Designing a minibinder against a GNAT family acetyltransferase

The binder covers a patch of the GNAT family acetyltransferase from Haloquadratum walsbyi where several strands lie beside the end of a helix, bordered by loops. Nonpolar side chains share this surface with polar groups and exposed backbone. Every structure here is a computed model, and every outcome is a prediction drawn from such models.

Target sequence: MPVELATTSEQREDVFSVRRRVFVNEQDISETLEWDEHDNPAAPTAHFIAYSGSQPVGTARLRVLNESVPDDADNSVASDSGSDIDAKISTDTDTDTDTDTDADTDTCSGNTKQSNCNLETAVTETTTIGKVERVAVLADHRNQGWGARLMQTVETHARQCGLSILRLHGQTRVESFYNACGYSTVSDVFEEAGIPHVSMEKRL

Starting binder, 76 residues: SERARAAFMARLSAAENLPDGEITPEQREIYRQIRAQGHRSPRIMAIIAIQAFSRSMSASALRRLKRELEEIIRQQ

A model of the two together, with the target as the first chain:
């Protein structure tokens, strides 16, 4: 059955219905923690919906993170204790509250930081990262390939948009599923709500 | 980069202000949403634009838009 970008208000309602059934009802996550600002209609977020016949059975969310800058710019930001407080979600939400750059005003007051301006030719590309979140399939439709189809559709859309990397946080129990989708582990194990997780990425 | 941002914003503003017969209300709202992201880099804005219009443009129209936006970014 097709998995597709949710483009209508009815499809959007179906996305949230699947998320409520899986995360709120099955996993007992507070409804106010399940929904966040990335779900606002104005947010630059893509939602995906899977239908078995007319029944919504699976969903995923893709959002665009800030651009990663070359090495000399990003080395210190990684130390966030950003365990996401709203993340009782089985795949955790993204903790990349990515330091959206402090803006253009750039308050790097230290102009003695490694100015690598002479390395311009060695630094080639800005990396653009999409975060895959809220992957869910209804319990009675699991293990029927819906998850893989969701991930494939997300990936096709991300390539079309020009993203270069997809990132997600996966529970270690489902790491092999994401490996089969082409993701590789890029972090040590960390715990969130007592459940072990890893950060995983796929280069597109 | 600043020149690219200005060109990108001008393109969005021109599209958002097209006459009603030339742009649907849904497309106008999409342009407004992309413009609200004007604090981000032009490359990120272009990605967001392609994502937002994926729901309302044919694949060929979307490919043309992507090429146009990339050219604006490239012409510094």
């Amino acid at each position: 059955m097709p998995v597709e970008l949710a483009t209508t208000s009815e499809q959007r309602e179906d996305v949230f219905s699947v998320r409520r059934r899986v995360f709120v009802n099955e996993q007992d996550i507070s409804e106010t923690l399940e929904w966040d600002e990335h779900d606002n209609p104005a947010a630059p977020t893509a939602h995906f919906i899977a239908y078995s016949g007319s029944q919504p059975v699976g969903t995923a969310r893709l959002r665009v993170l800030n651009e990663s800058v070359p090495d000399d710019a990003d080395n210190s930001v990684a130390s966030d204790s950003g365990s996401d407080i709203d993340a009782k979600i089985s795949t955790d939400t993204d903790t990349d509250t990515d330091t959206d750059t402090d803006a253009d005003t750039d308050t790097c007051s230290g102009n003695t930081k490694q100015s690598n301006c002479n390395l311009e030719t060695a630094v080639t590309e800005t990396t653009t990262i999409g975060k895959v979140e809220r992957v869910a399939v209804l319990a009675d439709h699991r293990n029927q390939g819906w998850g893989a189809r969701l991930m494939q559709t997300v990936e096709t859309h991300a390539r079309q948009c020009g993203l270069s990397i997809l990132r997600l946080h996966g529970q270690t129990r489902v790491e092999s599923f994401y490996n089969a989708c082409g993701y590789s582990t890029v972090s040590d194990v960390f715990e969130e709500a007592g459940i072990p997780h890893v950060s995983m990425e796929k280069r597109l | 980069s600043e020149r690219a941002r200005a060109a990108f914003m001008a393109r969005l503003s021109a599209a958002e202000n097209l006459p009603d017969g030339e742009i649907t209300p849904e497309q106008r709202e999409i342009y407004r949403q992309i413009r609200a992201q004007g604090h981000r880099s032009p490359r990120i804005m272009a990605i967001i634009a392609i994502q937002a219009f994926s729901r309302s443009m044919s694949a060929s129209a979307l490919r043309r838009l992507k090429r146009e936006l990339e050219e604006i970014i490239r012409q510094q």

The binder's third helix initially supplies most of the contacts, with I44, I47, I48, I50 and Q51 lying across a patch that includes target P44, V64, T128 and C161. Each variant is built on, and compared with, the best design so far, called the working design. Substitutions are always in the binder.

What comes of I to L at position 44, Q to L at position 51 and R to I at position 55?

Prediction: The variant ranks far worse. These third-helix residues originally touch target V64, E67 and T128 (I44), A46 and C161 (Q51), and T7 (R55). With all of them nonpolar, the model finds no reliable pose, so the damage cannot be traced to one substitution.

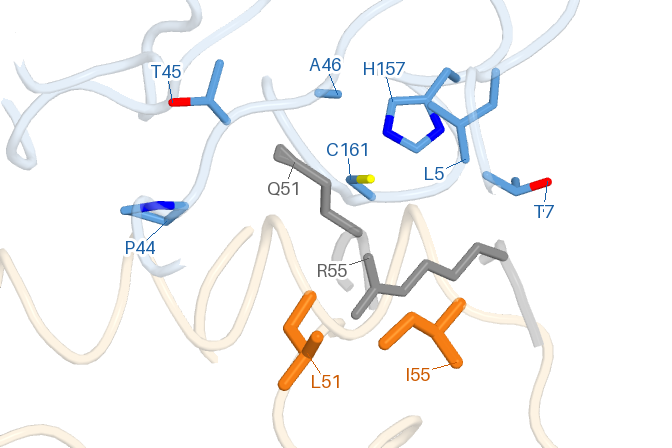
Q to L at position 51 and R to I at position 55, overlaid on the earlier pose near target T7, A46 and C161, with old side chains gray, new ones orange and target residues blue. Throughout, dashed lines are the polar contacts of just the one model drawn; the text follows the consensus of the predictions, so the two can differ.

How does the design fare with R to E at position 40, R to F at position 43 and L to P at position 62?

Prediction: It ranks far worse, with no dependable placement. Binder R40, in a loop, had hydrogen bonded to target N66 and the backbone of V64 and L65, while R43 lay against target E67 and T128. Removing positive charge near E67 could hurt, as could a proline in the fourth helix, where L62 only grazed target Q160.

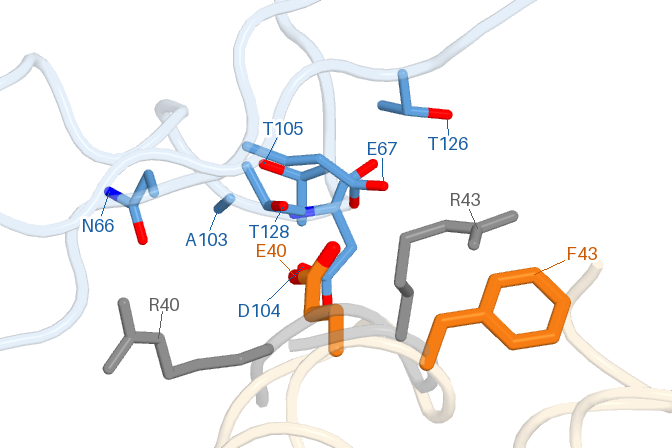
R to E at position 40 and R to F at position 43, overlaid on the earlier pose near target N66, E67 and T128.

What about I to V at position 47, I to D at position 48 and Q to M at position 51?

Prediction: This combination ranks worse, and its pose is uncertain. Binder I48 had rested on target P44 and V64, next to the central contacts of I47 and Q51. A short, charged aspartate may suit that nonpolar spot poorly, though this variant alone cannot separate the substitutions.

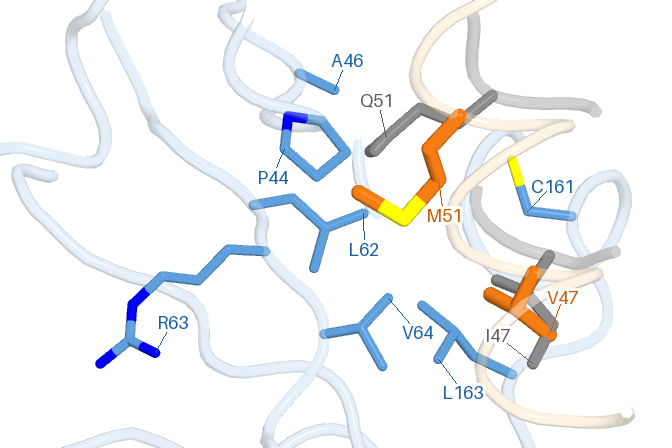
I to V at position 47 and Q to M at position 51, with target V64, C161 and L163.

What follows from I to Q at position 50, Q to E at position 51 and K to F at position 66?

Prediction: The result ranks far worse and has no convincing pose. Binder I50 and Q51 both met target C161, and K66 hydrogen bonded to the backbone of target Q160. Phenylalanine cannot make that bond, and greater polarity beside C161 may add to the cost.

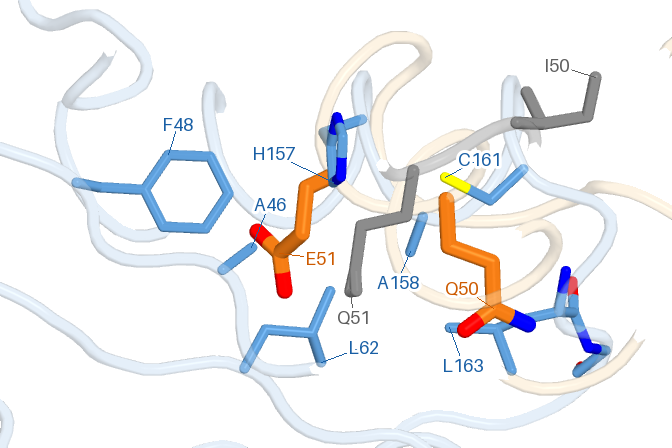
I to Q at position 50 and Q to E at position 51, overlaid on the earlier pose near target A46, H157 and C161.

What happens with I to E at position 44, I to V at position 47 and Q to M at position 51?

Prediction: This variant ranks better and becomes the working design. Flexible, nonpolar M51 keeps target C161 and reaches the strand residues L62, R63 and V64. V47 retains the old contacts except target V64. E44 only brushes the target, and binder S41 loses its hydrogen bond to target E67. The same V47 and M51 ranked worse alongside D48, which suggests that aspartate was the liability, although E44 may also help.

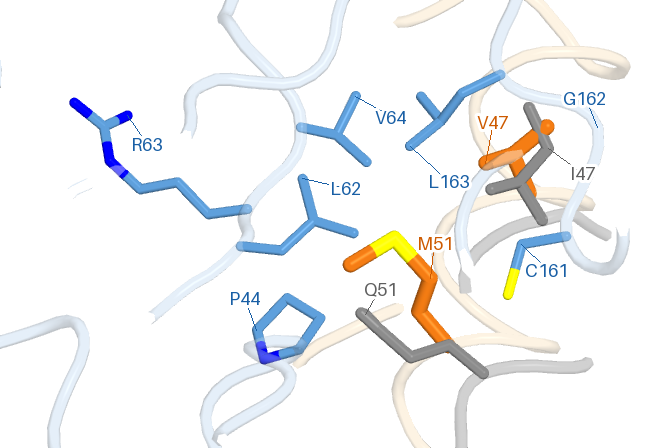
I to V at position 47 and Q to M at position 51, with target L62, R63, V64 and C161.

Where do I to K at position 48, R to K at position 55 and R to A at position 67 leave the design?

Prediction: It ranks better, and all three are carried forward. K48 still lies on target P44 and V64 and adds a hydrogen bond to N66, as lysine's hydrocarbon stem and polar tip allow. K55 gives up target T7, keeps the backbone bonds to P41 and A43, and adds one to T45. Binder position 67 makes no lasting contact either way. The new bonds plausibly explain the gain.

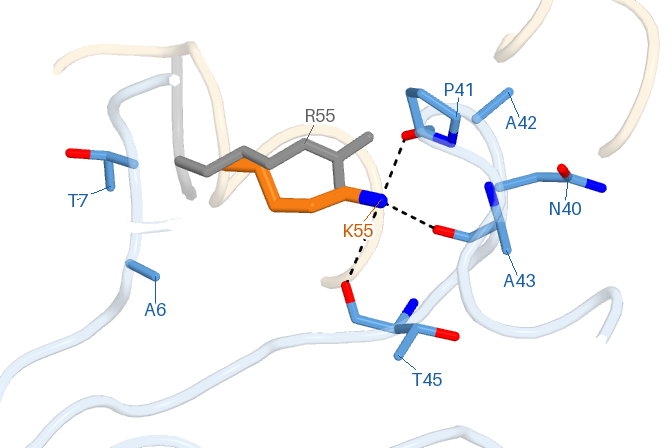
R to K at position 55, with target T7, P41, A43 and T45.

What is the effect of E to M at position 44, K to Q at position 48 and S to H at position 54?

Prediction: The variant ranks far worse, without a trustworthy pose. In the working design, binder E44 hydrogen bonds to the backbone of target E67, K48 to target N66, and S54 to target H157. Methionine cannot replace the first bond, and the other substitutions change the reach of polar groups, so several links may fail together.

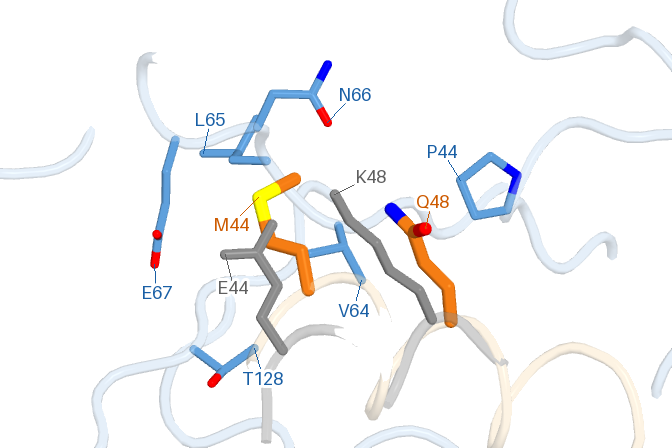
E to M at position 44 and K to Q at position 48, with target P44, V64, N66 and E67.

What does K to R at position 66 do alone?

Prediction: It ranks far worse, despite preserving the charge. Lysine, on the fourth helix, bonds to the backbone of target Q160. Arginine leans on Q160 and bonds to the backbone of R159 instead, while binder K55 loses its bond to target T45. The bulkier tip may shift the binder, though these contacts hardly account for so large a drop.

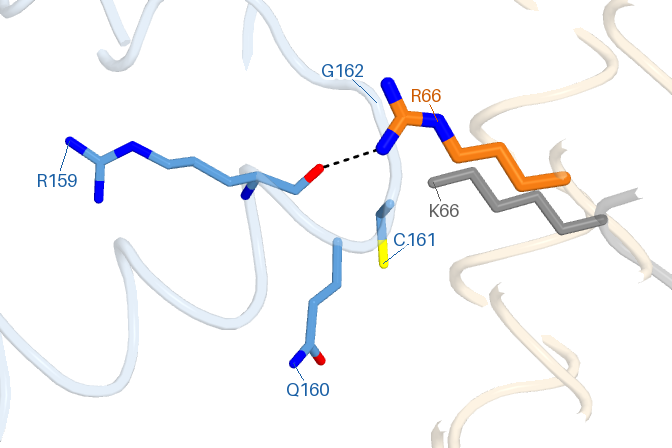
K to R at position 66, with target R159 and Q160.

How do E to N at position 44 and M to W at position 51 compare with the working design?

Prediction: The pair ranks far worse and yields no reliable pose. Binder M51 had fitted among target P44, T45, L62, V64 and C161, where a rigid tryptophan may be too large. Asparagine, shorter than glutamate, may also miss the backbone of target E67.

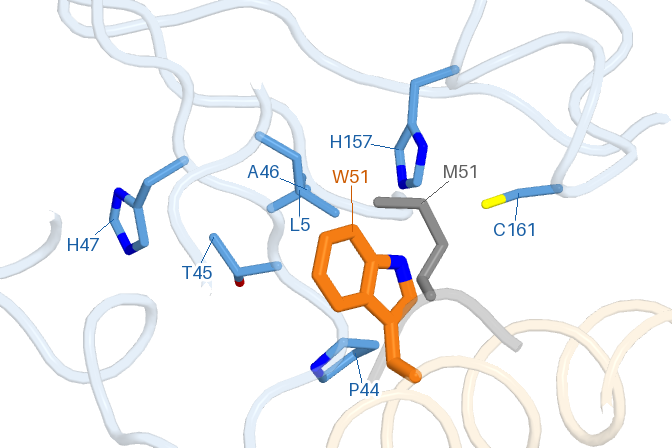
M to W at position 51, overlaid on the earlier pose near target P44, T45 and C161.

And R to K at position 40, R to H at position 43 and E to N at position 44?

Prediction: The ranking is far worse, and the binder's placement is uncertain. Binder R40 and E44 had both bonded to the backbone of target E67, with R43 against target T126 and T128. Each replacement is shorter and may fall out of reach, even though asparagine removes the like-charge pairing with E67.

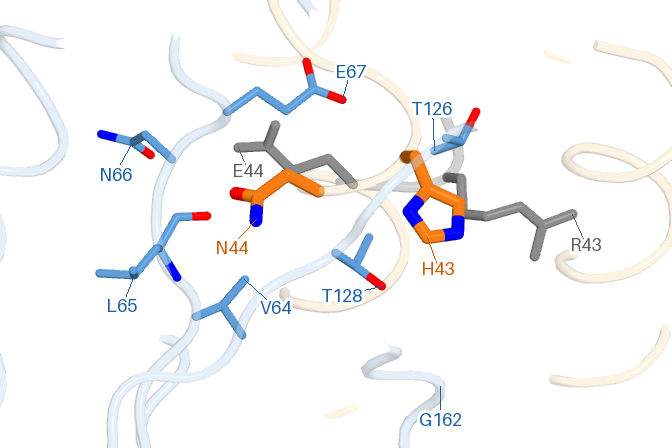
R to H at position 43 and E to N at position 44, overlaid on the earlier pose near target E67, T126 and T128.

What results from A to L at position 49 and I to L at position 50?

Prediction: The variant ranks better, and both leucines join the working design. L50 touches target C161 as isoleucine did, and position 49 still has no steady contact, so the contacts do not explain the gain. A subtly better fit or a steadier third helix is possible.

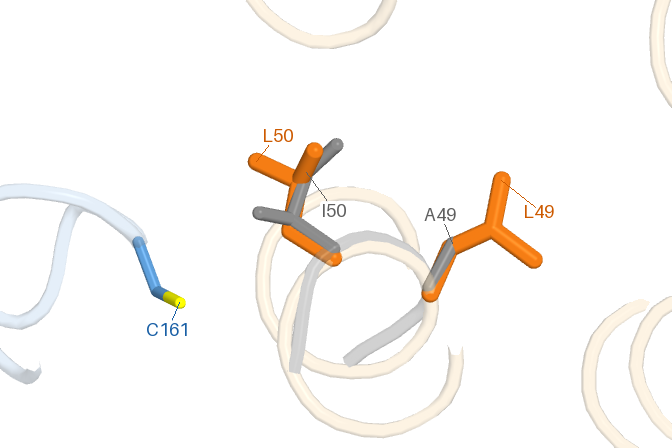
A to L at position 49 and I to L at position 50, with target C161.

What does Q to R at position 33 bring?

Prediction: The ranking stays about the same, and Q33 is retained. From the second helix, arginine rests on target A42, which glutamine now only skims. That extra contact appears to be worth little, perhaps because alanine offers nothing to a charged tip.

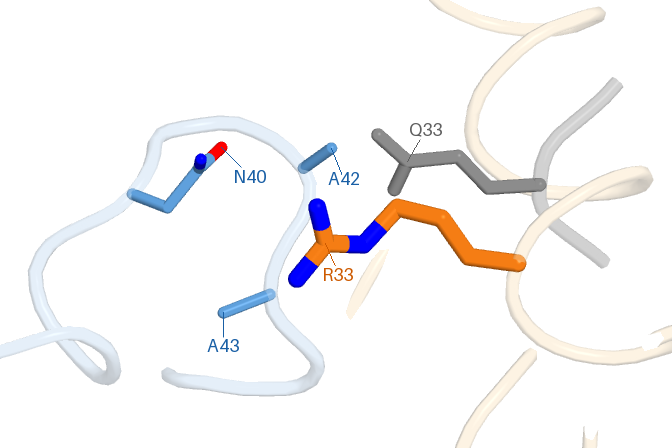
Q to R at position 33, with target N40, A42 and A43.

What about E to V at position 26?

Prediction: This substitution ranks better and is kept. Glutamate, also on the second helix, scarcely reached target P41, whereas valine settles against P41 and A42. Binder E29 gains contact with target A42 and K55 with P41, although other contacts with target T128 and T45 loosen. A small nonpolar side chain probably matches this proline and alanine better than a charge does.

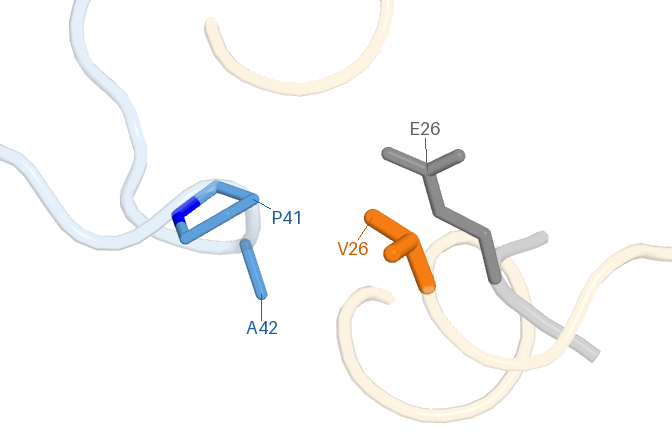
E to V at position 26, with target P41 and A42.

How does the design respond to Q to T at position 33, V to L at position 47 and A to F at position 52?

Prediction: It ranks far worse, and no dependable pose emerges. Binder V47 had nestled against target V64, T128, G162 and L163, while Q33 and A52 lightly touched the loop around target A42. Larger side chains at 47 and 52 may crowd the interface, but neither is tested alone.

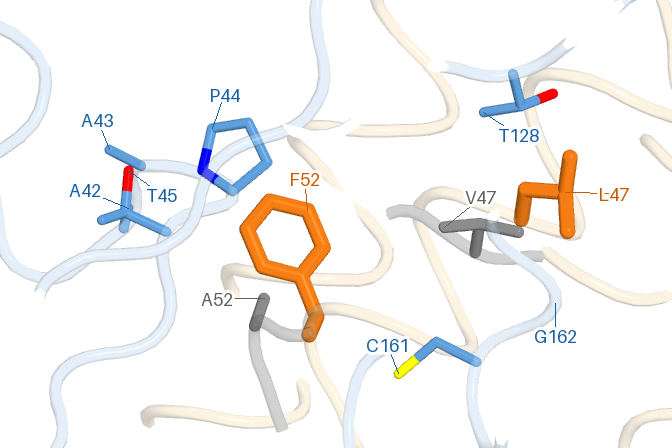
V to L at position 47 and A to F at position 52, with target A42, P44, T128 and G162.

What happens with M to Q at position 51, restoring the starting residue?

Prediction: The variant ranks far worse and loses its reliable pose. Methionine had contacted target P44, T45, A46, L62, V64 and C161. Glutamine is similar in length, so its polar amide is the likely misfit in this largely nonpolar site. The starting design accommodated it, but the working design evidently depends on methionine.

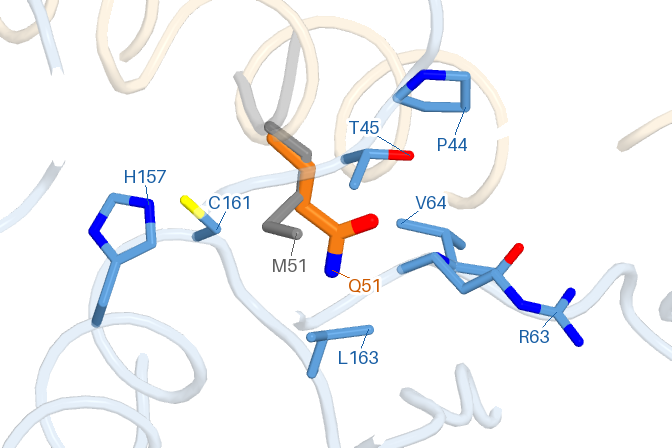
M to Q at position 51, with target P44, V64 and C161.

The best design overall carries V26, E44, V47, K48, L49, L50, M51, K55 and A67. It ranks far better than the start, and its interface is predicted with confidence.

Final sequence: SERARAAFMARLSAAENLPDGEITPVQREIYRQIRAQGHRSPREMAVKLLMAFSKSMSASALRRLKAELEEIIRQQ

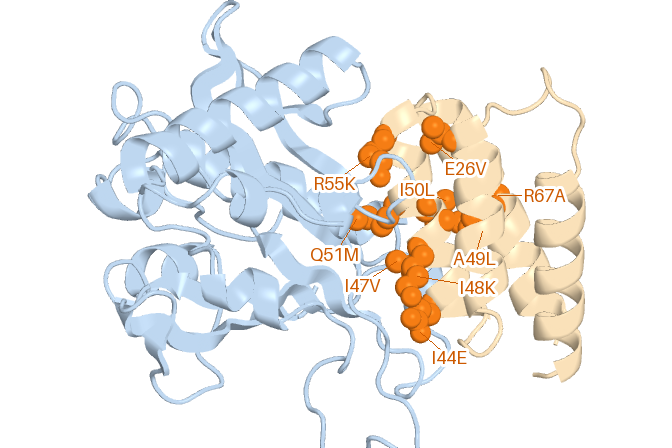
The final complex, with the target pale blue, the binder pale orange and side chains that differ from the start as orange spheres.

For this target, the predictions favor a nonpolar center on the binder's third helix: flexible methionine at 51 between target P44, V64 and C161, compact valine at 47, and leucine at 50. A small nonpolar residue at 26 suits target P41 and A42. Around the center they favor hydrogen bonds from binder E44 to the backbone of target E67, K48 to target N66, S54 to target H157, K55 to the backbone of the target's P41 loop, and K66 to the backbone of target Q160. The evidence is clearest for positions 26, 51 and 66, where lone substitutions change the ranking.

The predictions argue against glutamine at 51 in the final interface and arginine at 66. More tentatively, since these changes came in groups, they disfavor aspartate at 48, added bulk at 47, 51 or 52, and shorter side chains at 40, 43 and 44.